Biochemist: The target is a bacterial DUF721 domain-containing protein, with this sequence: MKNKNAVPLKEALEDFFKEKKWGTNIKGYQIISHWGDLVAREVAQNSQPLKIQNQCLFLSVKSNVWANELNLRKGEIIQKINLKAEEEIISNILFKVQPSQF

The starting binder is a nanobody (VHH): QVQLVESGGGLVQPGGSLRLSCAASGFTISSRGMTWVRQAPGKGPEWIAVIWKDGHTYRTDSTKGRFTISRDNAKNTLYLQMTSLKPEDTALYYCAKATMPPNKEGYRGPGTQVTVSS

Here is the predicted structure of the unmutated complex.
Amino acid sequence: MKNKNAVPLKEALEDFFKEKKWGTNIKGYQIISHWGDLVAREVAQNSQPLKIQNQCLFLSVKSNVWANELNLRKGEIIQKINLKAEEEIISNILFKVQPSQF
Amino acid sequence: QVQLVESGGGLVQPGGSLRLSCAASGFTISSRGMTWVRQAPGKGPEWIAVIWKDGHTYRTDSTKGRFTISRDNAKNTLYLQMTSLKPEDTALYYCAKATMPPNKEGYRGPGTQVTVSS
């Protein structure tokens, strides 16, 4: 039998937000805000996270070549994010080629 | 008290197979993400595979689908099924809580050696 102790109001609110996935979204954005620490420098110079929606990271990339390269390695990127989050918050990456952003 | 103990490593010929086991105590392995990590001599740790609470698994592309993570919740044990082993798979393999870094205090085992050699 799992028994939960009484918790302070702060912890109860934090538990509530985790169940509503607010904490998951906040955690994801905190992690990708340090994109340059998450990926290699060359990747960071040619890509930029746009948003997280429905466990999908939308990533702006400099060119189709970068879209193809990162698509081949997206599993590694996804797992780095999820390992830092200690939770499966991303399940896929979608790429948008936006040369003007670089 | 959290404890992870790996077993199943050893010396194996190229092309061979091994199944690594990781017995957990002090916590329920299905209550969190769990991972296998390997470290070859003189190299940094390399993440191999993860299994999340709901049973979803991911594995690194570098092993080309030859390694499969799984768990047996009744035995509180994590597994890594390794096939088509190659000399470059030679490393210390250990299980851990799925965190970054993978060797957080109290959240990894001491590891089991896998040596692939003719």

Numbering is sequential along each chain, with no antibody scheme applied. Where does the nanobody sit?

Structural biologist: On a helical stretch of the target, comprising G75, E76, Q79, K80, N82, L83 and K84, and on the acidic loop that follows, E86, E87 and E88. All the structures and effects on binding here are computed, not measured.

Biochemist: Take W52K, in the binder's CDR2. What does that substitution do?

Structural biologist: The tryptophan hydrogen-bonds to the target's Q79 and lies against N82 and all three loop glutamates. With lysine, predicted affinity falls relative to the starting design. The variant has no reliable placement on the target. A positive charge might seem suited to an acidic loop, but a thin, flexible chain probably cannot replace the broad face of the indole.

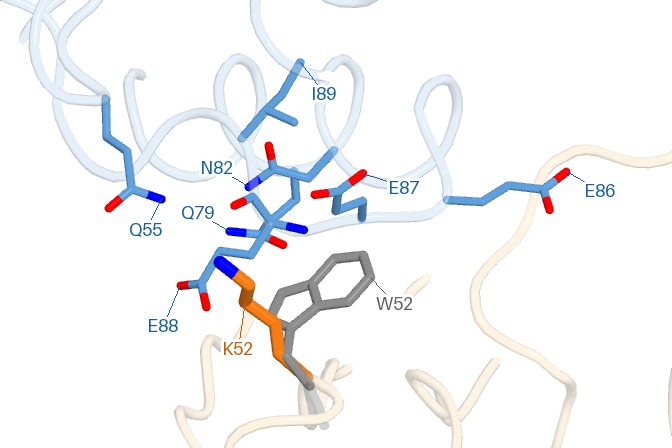
W52K laid onto the earlier design's pose, with the old side chain in gray, the new one in orange, and target residues including Q79, N82 and E88 in blue. The close-ups each come from a single predicted structure, whose polar contacts are dashed; the discussion ignores those that don't recur across predictions.

Biochemist: What about Y58R, also in CDR2?

Structural biologist: The tyrosine rests on the target's Q79 and donates a hydrogen bond to E88. Computed binding goes down sharply, and no convincing arrangement of the complex emerges. Arginine could in principle pair with E88, so I suspect the missing ring is the problem.

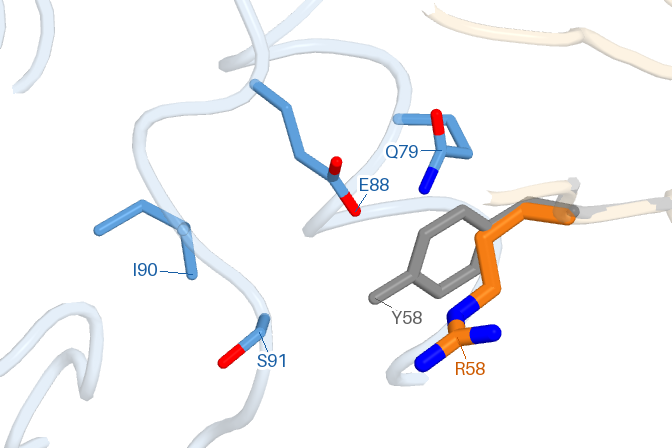
Y58R superimposed on the earlier design's pose, near target residues Q79 and E88.

Biochemist: And W52N?

Structural biologist: This replaces the same tryptophan, spanning the target's Q79, N82 and acidic loop. The variant comes out behind in the prediction, so the starting design remains the running best. Its contacts are uncertain. Asparagine can still form hydrogen bonds, but like lysine it lacks the large aromatic surface, which is the likely common cause.

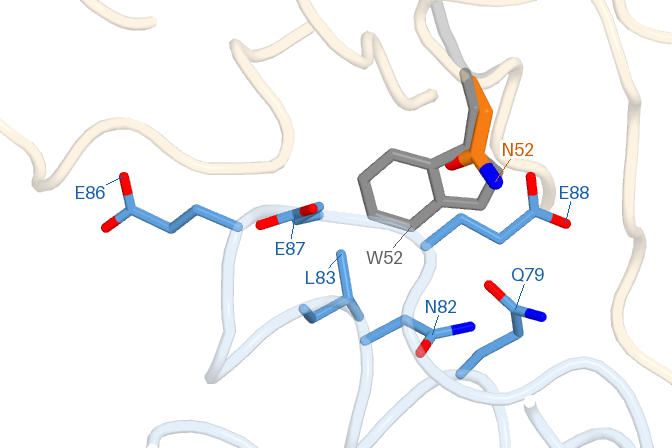
W52N overlaid on the earlier design's pose, with target residues Q79, N82, L83 and E86 to E88.

Biochemist: How does V50I fare?

Structural biologist: This CDR2 valine touches only Q79 on the target. Predicted affinity rises, and V50I is carried forward into the running best. Isoleucine keeps that contact and also reaches the target's L83, so its extra carbon plausibly improves hydrophobic packing against the helix. Elsewhere, the binder's W52 loses contact with target E86, and its Y58 gives up the hydrogen bond to target E88, apparently at an affordable cost.

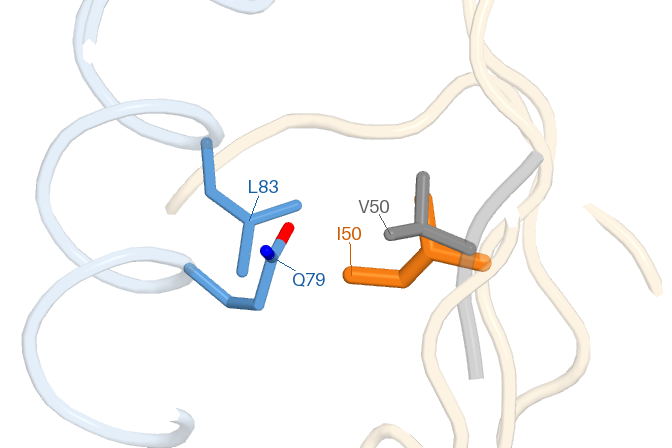
V50I beside target residues Q79 and L83.

Biochemist: Moving to CDR3, what happens with M100D?

Structural biologist: The methionine lies across the target's K80, L83 and K84, and its backbone hydrogen-bonds to the backbone of L83. Aspartate is predicted to be very damaging. No dependable pose is available. Two nearby lysines may look inviting for an acid, but their hydrocarbon stems and the leucine probably make a greasy surface, poorly suited to a short, charged side chain.

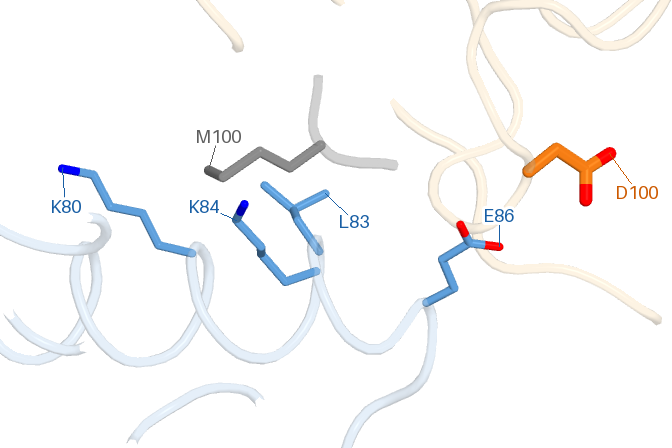
M100D placed on the earlier design's pose, with target residues K80, L83, K84 and E86.

Biochemist: And next door, T99F?

Structural biologist: The threonine sits against the target's E86. Phenylalanine is expected to reduce affinity greatly. The nanobody cannot be positioned with confidence, but the ring may be too bulky here, and it offers a carboxylate no hydroxyl to pair with.

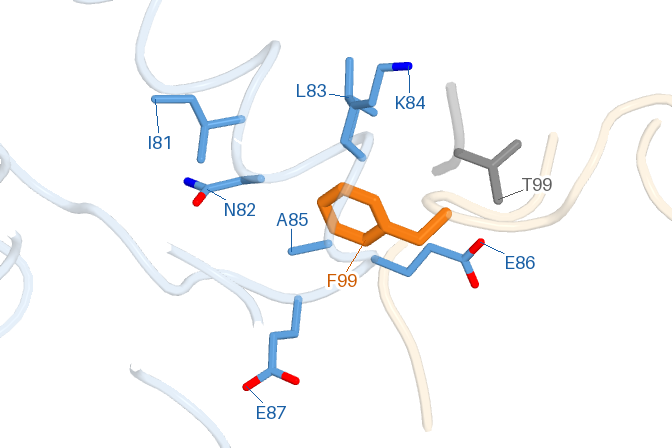
T99F laid onto the earlier design's pose, alongside target residues I81 to E87.

Biochemist: What does M100I do?

Structural biologist: It replaces the methionine that covers the target's K80, L83 and K84. Computed binding goes down. Isoleucine still touches L83 and K84, but both the K80 contact and the backbone hydrogen bond to L83 are gone. Being hydrophobic seems insufficient, perhaps because the side chain must also let the two backbones meet.

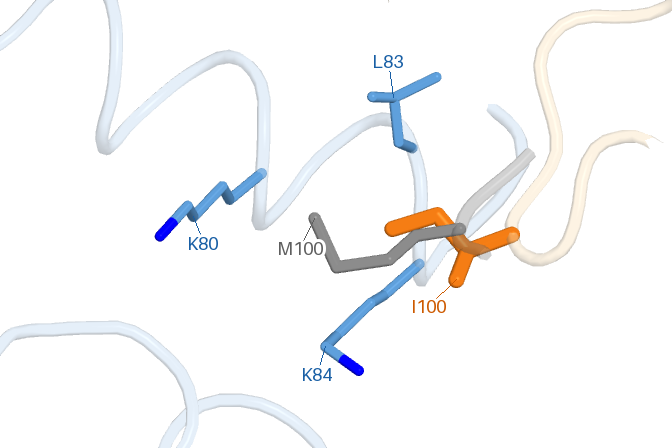
M100I with target residues K80, L83 and K84.

Biochemist: How about M100E?

Structural biologist: Again the starting point is methionine on the target's leucine and two lysines. Predicted affinity falls steeply, and the geometry of the complex is unresolved. Glutamate is closer to methionine in length than aspartate is, which suggests that the charge is unwelcome at either reach.

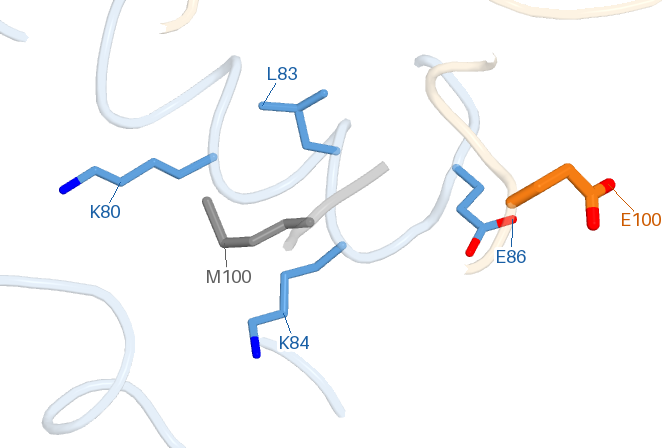
M100E superimposed on the earlier design's pose, near target residues K80, L83, K84 and E86.

Biochemist: What is the prediction for T99R?

Structural biologist: Arginine takes the place of the threonine touching target E86, and the variant comes out far behind. One could imagine a salt bridge, but there is no trustworthy pose to support it. As with phenylalanine, there may simply be too little room.

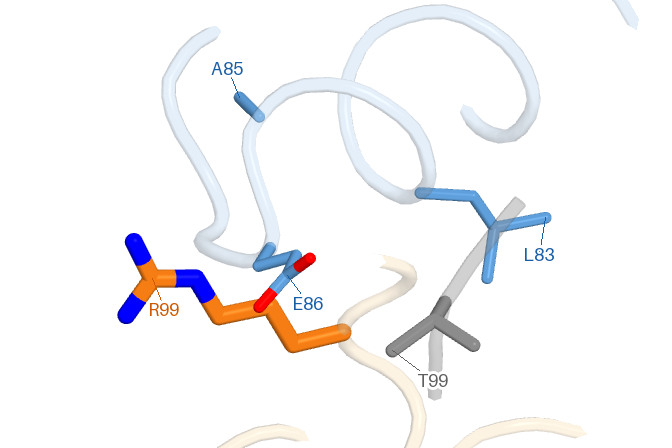
T99R overlaid on the earlier design's pose, with target residues L83, A85 and E86.

Biochemist: And M100T?

Structural biologist: In the running best, which carries only V50I, the methionine has its three target contacts and the backbone bond to L83. Threonine is predicted to be severely damaging in this background. The new contacts cannot be assigned. Possibly this version of CDR3 relies on the long side chain to hold it against the helix.

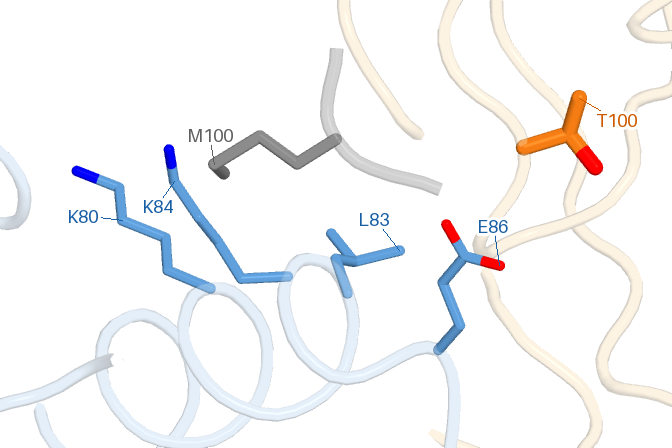
M100T placed on the earlier design's pose, beside target residues K80, L83, K84 and E86.

Biochemist: What about P101D, one step along CDR3?

Structural biologist: The proline makes no consistent contact with the target. The substitution is expected to enhance affinity, and it joins V50I in the running best. Aspartate has no lasting contact either, but the binder's T99 and Y107 both gain hydrogen bonds to target E86, while its W52 loses a contact with target L83. The effect looks indirect: removing proline's backbone constraint may let CDR3 settle around E86, though the aspartate itself could also contribute.

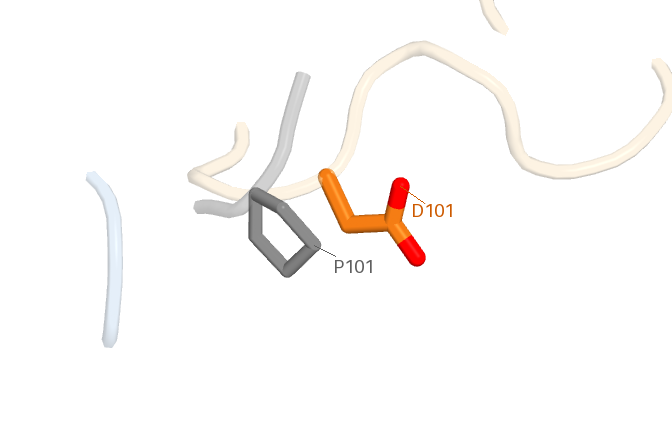
P101D, with no target residue close enough to be drawn.

Biochemist: On that background, how does T99K do?

Structural biologist: The threonine now both touches the target's E86 and hydrogen-bonds to it. With lysine, computed binding goes down a long way, and no clear docking arrangement appears. Together with arginine, this suggests that an opposite charge cannot make up for a poor fit here.

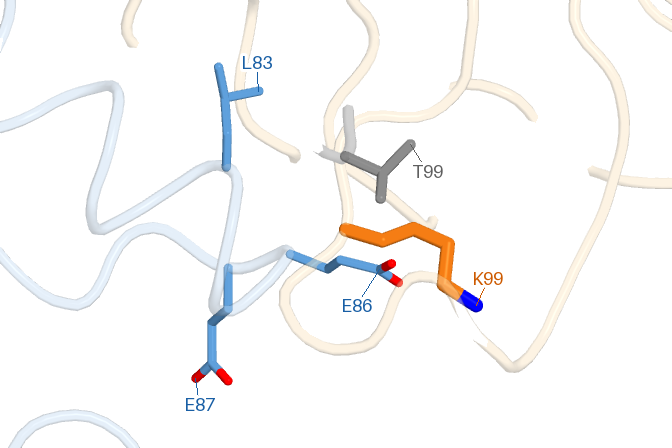
T99K laid onto the earlier design's pose, with target residues L83, E86 and E87.

Biochemist: Back in CDR2, what does D54S do?

Structural biologist: The aspartate lies close to the target's E88, which is also negative. The serine variant comes out ahead in the prediction, so the running best becomes V50I/D54S/P101D. Serine hydrogen-bonds to E88, probably turning a repulsion into a favorable polar contact.

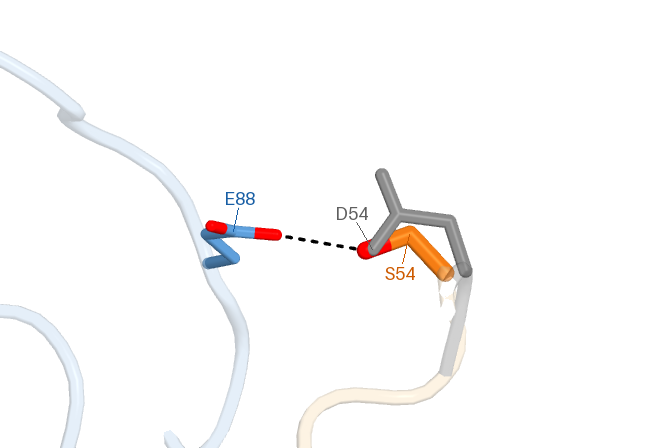
D54S next to target residue E88.

Biochemist: And T99V?

Structural biologist: The threonine still sits on target E86 and hydrogen-bonds to it. Predicted affinity falls by a large margin. Valine keeps touching E86 but cannot make that bond. The binder also loses the K104 salt bridge and Y107 hydrogen bond to E86, and the backbone bond from its M100 to target L83. Valine is nearly threonine's shape, with a methyl in place of the hydroxyl, so that hydroxyl seems to organize much of CDR3's grip.

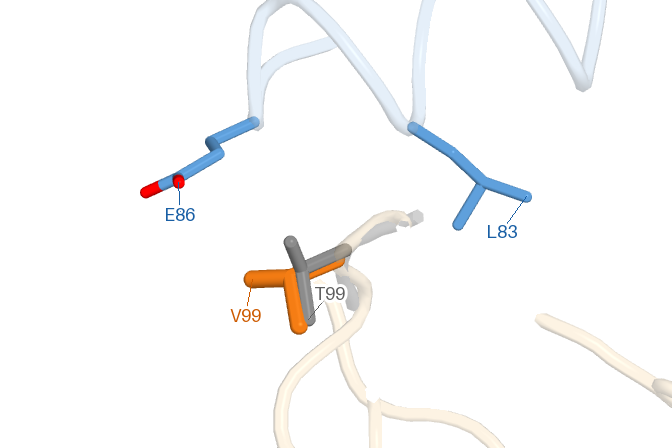
T99V with target residues L83 and E86.

Biochemist: What happens if M100T is made on the present running best?

Structural biologist: The methionine contacts the target's K80, L83 and K84 as before, with the same backbone bond. This time threonine is predicted to be tolerated: computed binding is about level, and the running best keeps methionine. Threonine misses K80 but touches L83 and K84 and preserves the backbone bond. P101D and D54S have both arrived since the earlier M100T variant. Their added hydrogen bonds may make the long side chain less necessary, but neither substitution can be credited alone.

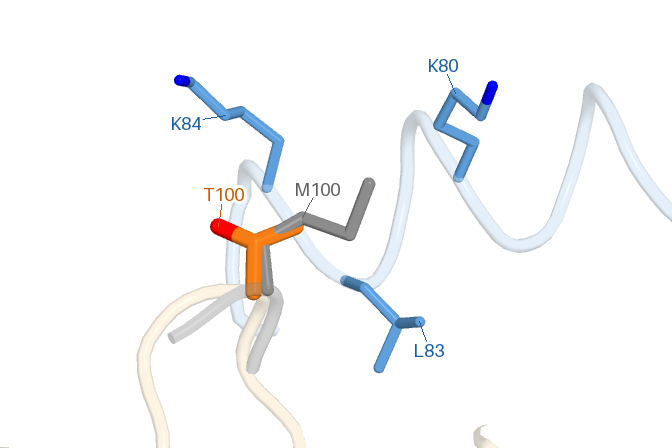
M100T beside target residues K80, L83 and K84.

Biochemist: How about Y58Q?

Structural biologist: Here the tyrosine lies against the target's G75 and Q79. Glutamine is expected to reduce affinity markedly. It only grazes target I78, Q79 and N82, and the binder's S54 and Y107 lose their hydrogen bonds to E88 and E86, respectively. The tyrosine's own bond to E88 is already absent in the running best, so this result and Y58R both point to the ring's packing as its likely contribution.

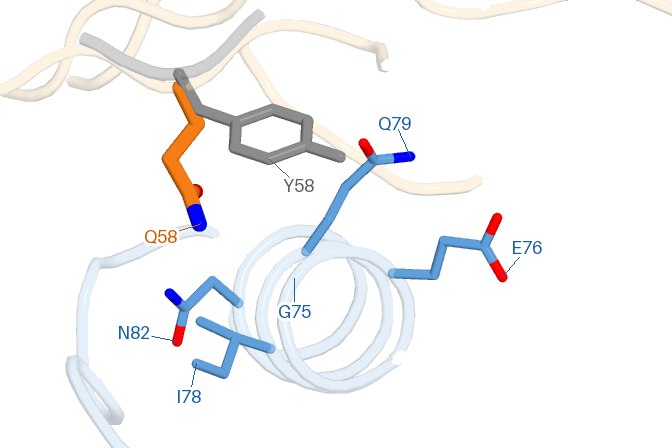
Y58Q with target residues G75, E76, I78, Q79 and N82.

Biochemist: Which design ranks highest overall?

Structural biologist: V50I/D54S/P101D, which comes out far ahead of the start in the prediction, although its modelled interface is only moderately confident. Its sequence is: QVQLVESGGGLVQPGGSLRLSCAASGFTISSRGMTWVRQAPGKGPEWIAIIWKSGHTYRTDSTKGRFTISRDNAKNTLYLQMTSLKPEDTALYYCAKATMDPNKEGYRGPGTQVTVSS

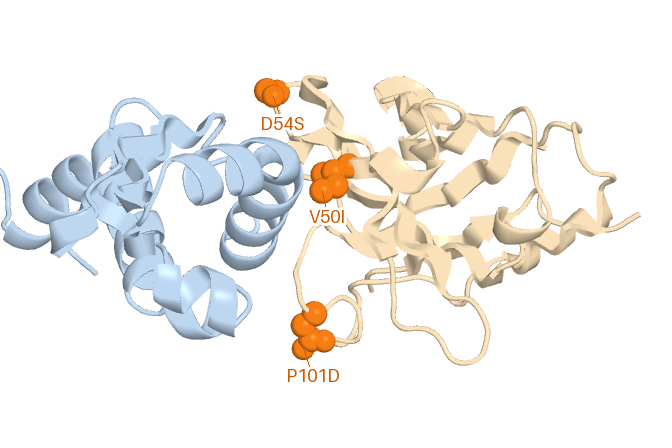
The whole final complex, with the target in pale blue, the binder in pale orange, and the side chains of V50I/D54S/P101D as orange spheres.

Biochemist: So what does this target want from a binder?

Structural biologist: Along the target's helix, the predictions favor hydrophobic and aromatic packing. The binder's I50 covers Q79 and L83, its framework W47 meets L83, its Y58 ring lies on G75 and Q79, and its W52 reaches from N82 to the loop. At binder position 100 they favor methionine, with a backbone hydrogen bond to target L83. Threonine matches it only in the background carrying D54S and P101D.

At the acidic loop, they favor well-placed hydrogen-bond donors. Target E88 takes bonds from the binder's S54 and H56. Target E86 takes them from T99 and Y107, along with salt bridges from the binder's R32 and K104. Binder position 99 appears to need threonine's small size and its hydroxyl, and aspartate is preferred to proline at 101, probably for its effect on the shape of CDR3.

The predictions argue against replacing the binder's aromatics at 52 and 58, placing an acid at 54 or 100, or putting a bulky or purely nonpolar residue at 99. They also discourage adding positive charge just because the site is acidic: every lysine or arginine substitution at 52, 58 or 99 lowers predicted affinity.